# Mutating a nanobody against a PIN domain-containing protein

The target was a PIN domain-containing protein: MHSIVLDTSVIVGALRSGQGAGNALLREVAQGNLELLATPALFFEYEEVLKRAEHRIVTAMSEDAVDRFLAALASACRPVEIRYRWRPQLPDANDEMLLEAAVNGQADALVTYNLKHFRTASVRFGLRVMQPGTFLMEMRDG

The starting nanobody, numbered sequentially along its chain, was: QVQLQESGGGLVQPGGSLRLSCAASGTTIKNNLLGWYRQAPGKERELVASIWGENVTDYAESVEGRFTISRDNVKNTLYLQMNSLKPEDTAMYYCRDMDSRSWGQGTQVTVSS

The two are predicted to dock like this:
């Protein structure tokens, strides 16, 4: 079974559009066909971002709806323990949290739209960094 | 109904220790994503420590090495051991259970000479 870390922006996009690849990945996680990895810090970042007014407007979600989504997502996640720490590799702390989760969790991929942000780190840590649609197609093609 | 009840706050001198408790009822917290937040007057609520599953913990930089989060599954209770307390740790402390979508009512910690 494949395992991934999701960039927060992928989750926002997935909740905005039921037709997109991000939403399809979330459905695979809910069905038990795809394992979602997160650290506690990353998961609380999901909550913080999803509850921002600008994001709730685009997802059409109340804070209560966000809470229900996050409760369901937490039950489907595999928690990742930080065993390996390094000096910050990336200027954005949120990107660093994603990298930590993916490397420590030995994820098959970090799924993000911001491929450029991770280009050097991808090579250094041997981490696959992919857009949602690319990963979804690879998972389905086997 | 899910209820979270914090206790163990109080007034303590700088360098002192406190142990906060968060007793849960109406849910089993064993595998949940749990956290301790704090809020000082006039400031936004901030996450200081979290625990997920058996042993996956995380801490804010400002409390790393001084605070320890833990859970007792038999008592269904979350703990925060706070050592080497500083005046800047003064705040209302709240427990959170993400899976049950619950917050406690808070317990006050005051660090003052």
């Amino acid at each position: 079974m494949h395992s991934i870390v999701l960039d927060t922006s992928v989750i926002v996009g997935a909740l905005r559009s039921g037709q997109g690849a991000g939403n399809a990945l979330l459905r695979e996680v809910a069905q038990g066909n795809l394992e979602l990895l997160a650290t506690p810090a990353l998961f609380f970042e999901y909550e913080e971002v999803l509850k921002r007014a600008e994001h709730r407007i685009v997802t059409a979600m109340s804070e209560d709806a966000v809470d229900r989504f996050l409760a369901a997502l937490a039950s489907a996640c595999r928690p990742v323990e930080i065993r390996y720490r390094w000096r910050p590799q990336l200027p954005d702390a949120n990107d660093e949290m994603l990298l930590e989760a993916a490397v420590n969790g030995q994820a098959d991929a970090l799924v993000t739209y911001n491929l450029k942000h991770f280009r050097t780190a991808s090579v250094r840590f041997g981490l696959r960094v992919m857009q949602p649609g690319t990963f979804l197609m690879e998972m389905r093609d086997g | 109904q899910v209820q979270l009840q914090e206790s163990g706050g109080g007034l303590v001198q700088p360098g002192g220790s406190l142990r906060l408790s968060c007793a849960a009822s109406g849910t089993t917290i064993k595998n949940n994503l749990l956290g301790w937040y704090r809020q000082a007057p006039g400031k936004e609520r901030e996450l200081v420590a979290s625990i997920w599953g058996e042993n996956v913990t995380d801490y804010a930089e400002s409390v790393e090495g001084r605070f320890t989060i833990s859970r007792d599954n038999v008592k269904n209770t979350l703990y925060l051991q706070m050592n080497s307390l500083k005046p800047e740790d003064t705040a209302m402390y709240y427990c959170r259970d993400m899976d049950s979508r619950s917050w406690g009512q808070g317990t006050q910690v005051t660090v003052s000479s």

All structures and changes in binding described here were predicted, not measured.

## W52L

W52L was expected to weaken binding severely. In the starting design, Trp52 in CDR2 lay against the target's Ala38, Thr39, Pro40, Phe43, Ala74, Cys77 and Pro79. With leucine there, no reliable complex emerged. The smaller side chain probably could not cover this broad, mostly nonpolar patch as the indole ring had.

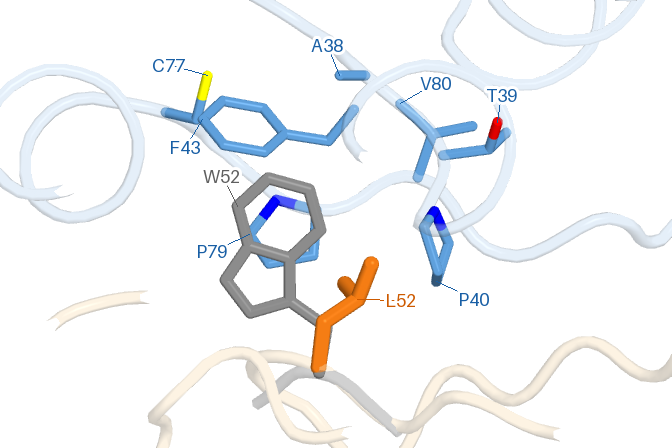
W52L laid onto the earlier design's pose, with the old side chain gray, the new one orange, and target residues including Pro40, Phe43 and Pro79 blue. Here and below, any dashes link polar atoms that lie close in one sampled model; a bond that most other predictions lack is treated as absent in the text.

## V56L and R96S

The V56L/R96S variant was predicted to bind far less avidly than the parent sequence, still the starting design. Val56 in CDR2 had touched the target's Pro40, Pro79, Val80 and Glu81, while Arg96 in CDR3 had formed salt bridges with its Glu47 and Asp67. The variant could not be placed with confidence. Losing the positive charge was a plausible cause, but the two mutations were not tested separately.

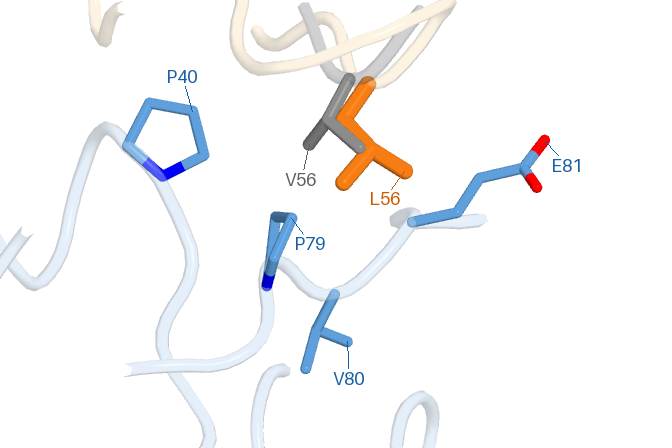
V56L beside target residues Pro40, Pro79, Val80 and Glu81.

## V56R

For V56R, the computed result was a large loss of binding relative to the parent sequence. An arginine might have paired with the target's Glu81, but no convincing bound arrangement was found. Valine's other target neighbors were two prolines and a valine, a setting that probably suited a compact hydrophobic group better than a long, charged one.

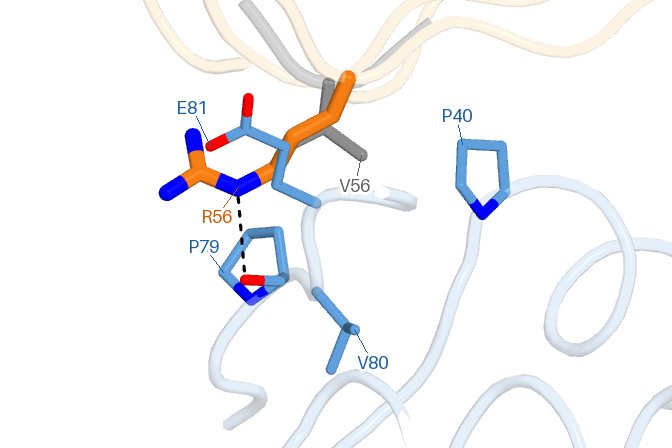
V56R with the target's Pro40, Pro79, Val80 and Glu81.

## W52V

The W52V variant was predicted to show much weaker binding than the parent sequence. As with leucine, its position on the target was uncertain. Valine kept this CDR2 site hydrophobic but offered little of tryptophan's flat surface, suggesting that size and shape mattered against the target's Pro40, Phe43 and Pro79.

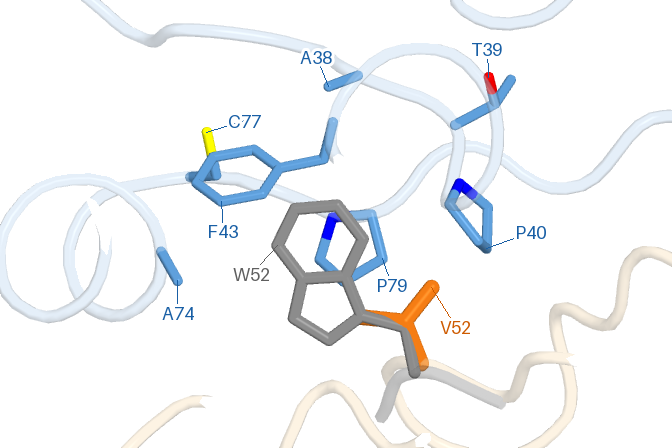
W52V laid onto the earlier design's pose, among target residues including Pro40, Phe43, Ala74 and Pro79.

## D58N

D58N was expected to improve binding greatly. This CDR2 residue rested on the target's Pro40 both before and after the mutation, and elsewhere the binder's Asp99 gained a hydrogen bond to the target's Ser75. Asparagine has nearly the shape of aspartate without its charge, so it may have been cheaper to shield from water beside a proline ring. The variant became the parent sequence.

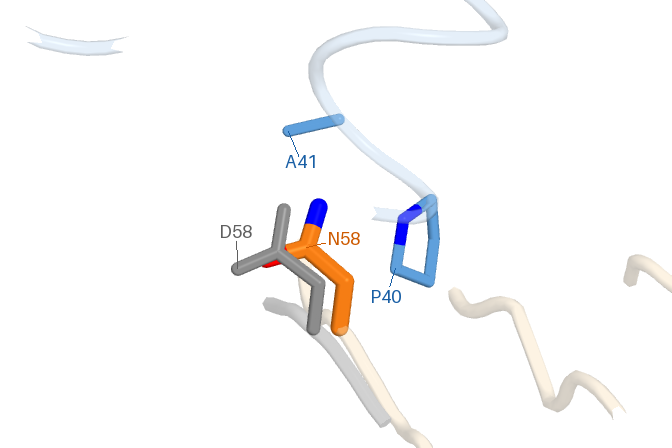
D58N next to target residues Pro40 and Ala41.

## L33I and N58S

The L33I/N58S variant was modelled as binding much less avidly than the new parent sequence. In CDR1, Ile33 kept leucine's contacts with the target's Phe43 and Phe44 and added Pro40. Ser58, however, only grazed Pro40 and its surroundings.

Although the nanobody picked up some contacts elsewhere, its Val56 lost the target's Val80 and Glu81, and its Arg96 lost the salt bridge to Asp67. The interface seemed to have shifted, though neither mutation could be blamed individually. Both were dropped.

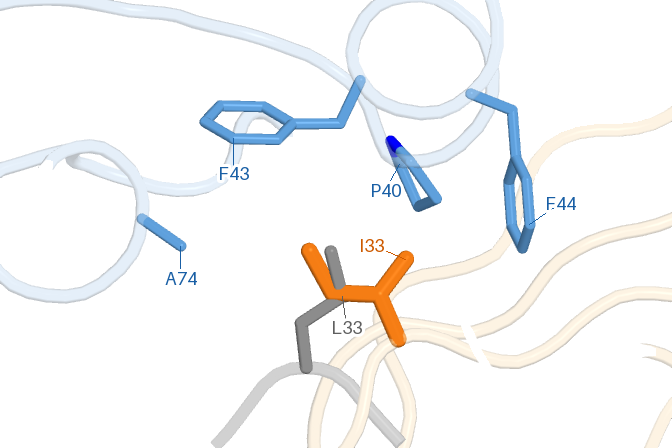
L33I with target residues Pro40, Phe43, Phe44 and Ala74.

## W52M

For W52M, the prediction was a heavy loss of binding relative to the parent sequence. Tryptophan's spread of contacts around the target's Pro40 and Phe43 gave way to a complex with no dependable geometry. Methionine is flexible and nonpolar, but like leucine and valine it apparently could not stand in for a wide aromatic ring.

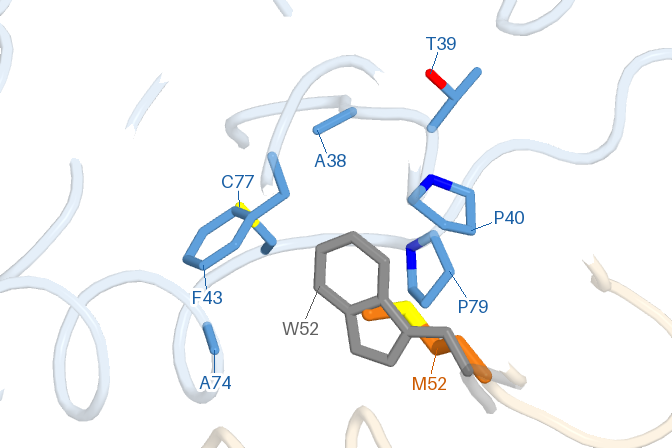
W52M laid onto the earlier design's pose, near target residues including Pro40, Phe43, Cys77 and Pro79.

## L33W

The L33W variant was expected to show far weaker binding than the parent sequence. Trp33 still met the target's Phe43 and Phe44 and also reached Pro40 and Ala74. Meanwhile, the binder's Ser50 came away from the target's Phe44, and its Arg96 lost the salt bridge to Glu47, though it also escaped the like charge of the target's Lys51. The bulky ring may have made its extra contacts at its neighbors' expense, and Leu33 stayed.

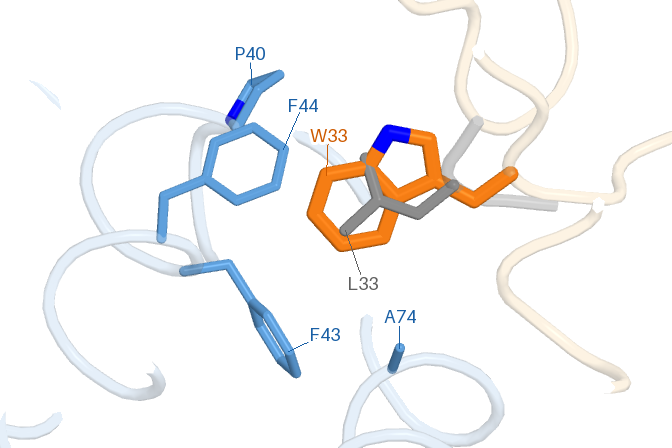
L33W against the target's Pro40, Phe43, Phe44 and Ala74.

## V56T

V56T was expected to weaken binding. Threonine held on to the target's Pro40 but gave up valine's contacts with Pro79, Val80 and Glu81. The two side chains are almost the same shape, so exchanging a methyl for a hydroxyl probably made this one too polar for the site. Val56 was retained.

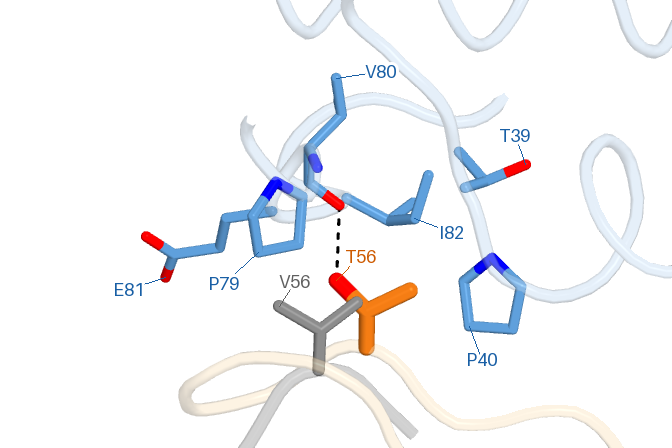
V56T among target residues including Pro40, Pro79, Val80 and Glu81.

## T28S and N31G

The T28S/N31G variant was predicted to bind more avidly than the parent sequence. Neither CDR1 position made lasting contact with the target before or after, and the hydrogen bond from the binder's Asp99 to the target's Ser75 disappeared. The contacts therefore did not explain the gain. An effect on loop shape was possible, but neither mutation could be credited alone. Both were carried forward alongside D58N.

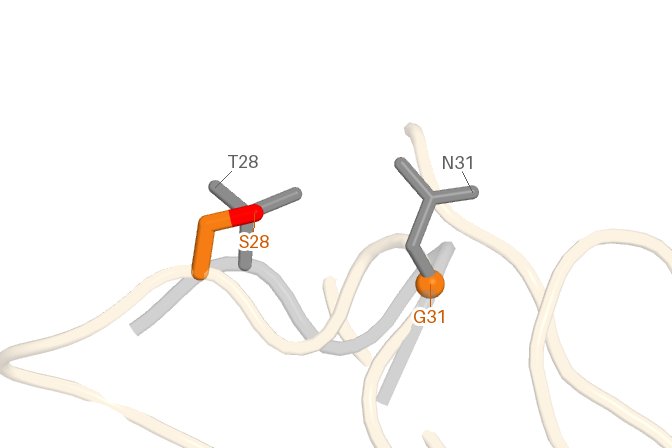
T28S and N31G, with no target residue close enough to be drawn.

## K30S and S100G

For K30S with S100G, the computed result was a loss of binding relative to the parent sequence. Position 30 in CDR1 and position 100 in CDR3 had no consistent target partner in either form, leaving no clear explanation. The binder's Asp99 even regained its hydrogen bond to the target's Ser75, so that bond alone was a poor guide to the outcome. Neither mutation was kept.

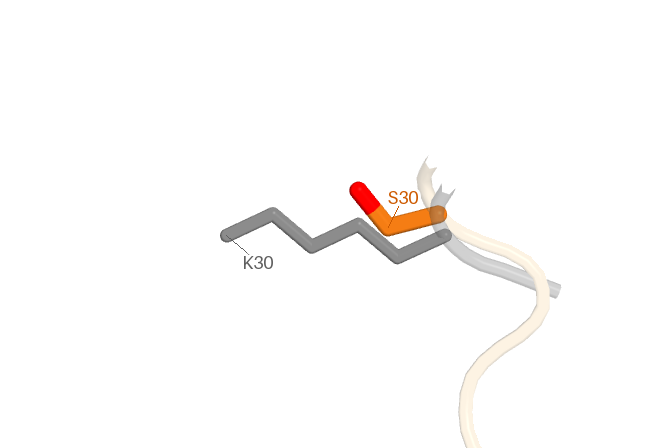
K30S, with no target residue near enough to appear.

## R96Y

The R96Y variant was predicted to show much weaker binding than the parent sequence. Arg96 had bridged the target's Glu47 and Asp67, whereas tyrosine only brushed Asp67. Removing the charge should have eased any repulsion from the target's Lys51, but the salt bridges appeared to be worth far more. Arginine remained.

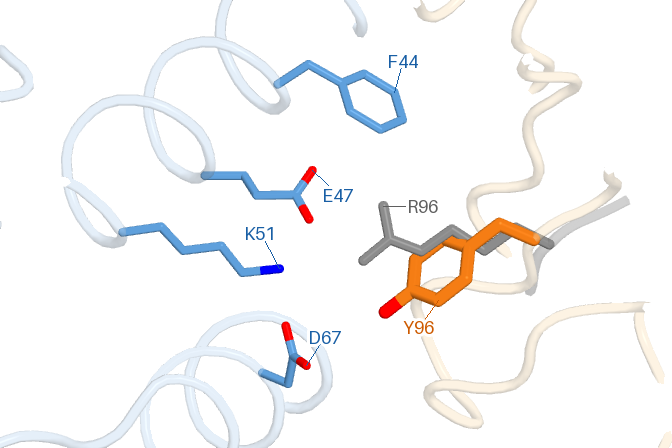
R96Y with target residues Phe44, Glu47, Lys51 and Asp67.

## D99N

D99N was expected to improve binding. In the parent sequence, Asp99 in CDR3 had only skimmed the target's Ala71, Ala74 and Ser75, while Asn99 formed a hydrogen bond to Ser75. A neutral side chain may have sat more comfortably than a carboxylate against these uncharged helix residues. D99N joined the parent sequence.

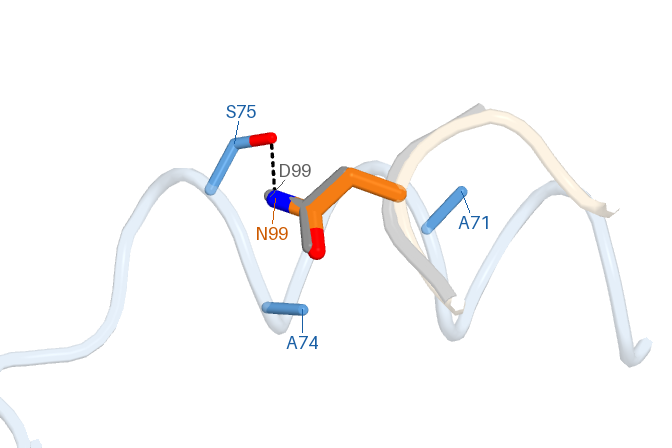
D99N beside the target's Ala71, Ala74 and Ser75.

## R96H and N99W

The R96H/N99W variant was modelled as binding far less avidly than the parent sequence. It replaced the CDR3 residues that had paired with the target's Glu47, Asp67 and Ser75, and no trustworthy complex resulted. Histidine is shorter than arginine and mostly neutral, so it probably could not sustain the salt bridges, while tryptophan may have crowded the helix. Their effects could not be separated, and both were discarded.

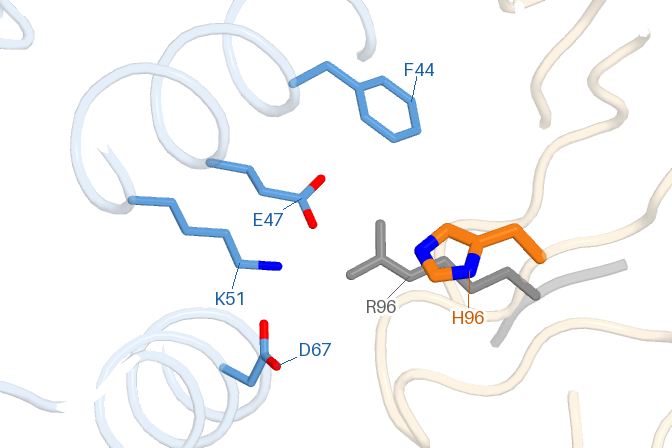
R96H near target residues Phe44, Glu47, Lys51 and Asp67.

## N99V

For N99V, predicted binding was about on par with the parent sequence. Valine lost the hydrogen bond to the target's Ser75 and made only glancing contact with Ala71, Ala74 and Ser75. This suggested that the benefit of D99N had come more from removing a negative charge than from adding that bond. With no clear gain, Asn99 stayed.

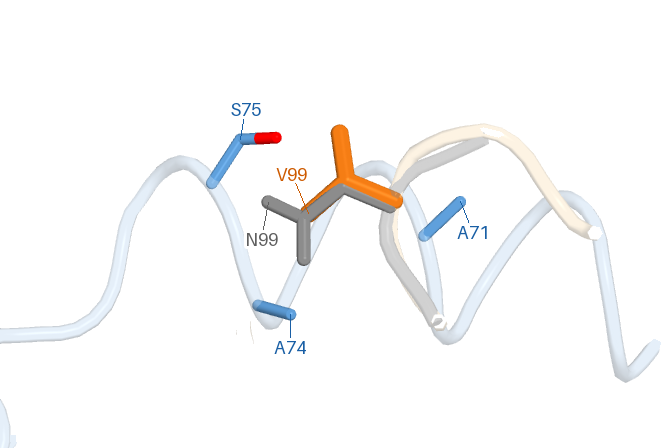
N99V beside target residues Ala71, Ala74 and Ser75.

## The final design: T28S, N31G, D58N and D99N

The best design overall was: QVQLQESGGGLVQPGGSLRLSCAASGTSIKGNLLGWYRQAPGKERELVASIWGENVTNYAESVEGRFTISRDNVKNTLYLQMNSLKPEDTAMYYCRDMNSRSWGQGTQVTVSS

It was predicted to bind far better than the starting nanobody, and its interface was modelled with confidence.

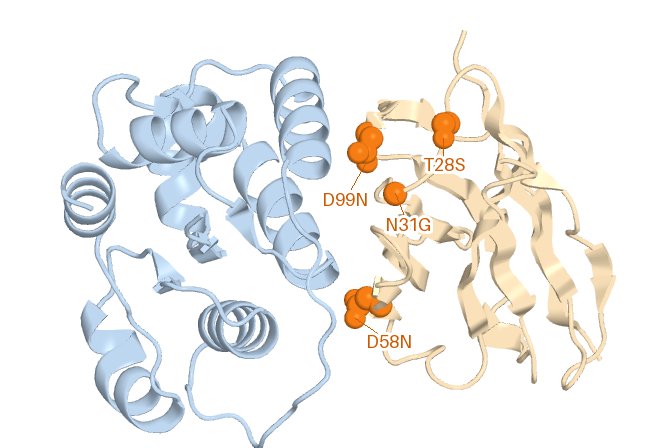
The final complex, with the target pale blue, the binder pale orange, and the side chains that differ from the start as orange spheres.

## What this target wants from a binder

The predictions favored a closely fitted hydrophobic center. On the binder, that meant the broad ring of Trp52 over the target's Pro40, Phe43 and Pro79, compact nonpolar Val56 beside the same prolines, and medium-sized Leu33 against Phe43 and Phe44. The binder's Leu47, Ser50 and Met98 also met the target's Phe44, though none was mutated.

Charge was favored where it had a partner. The binder's Arg96 reached the target's Glu47 and Asp67, and its untested Arg101 paired with Asp64. At binder positions 58 and 99, neutral residues were preferred to aspartate: asparagine at 58, and asparagine or valine at 99. Ser28 and Gly31 in CDR1 helped as a pair, for reasons the contacts did not reveal.

The predictions argued against shrinking the binder's Trp52, putting a polar or charged residue at 56, placing tryptophan at 33, or giving up the arginine at 96.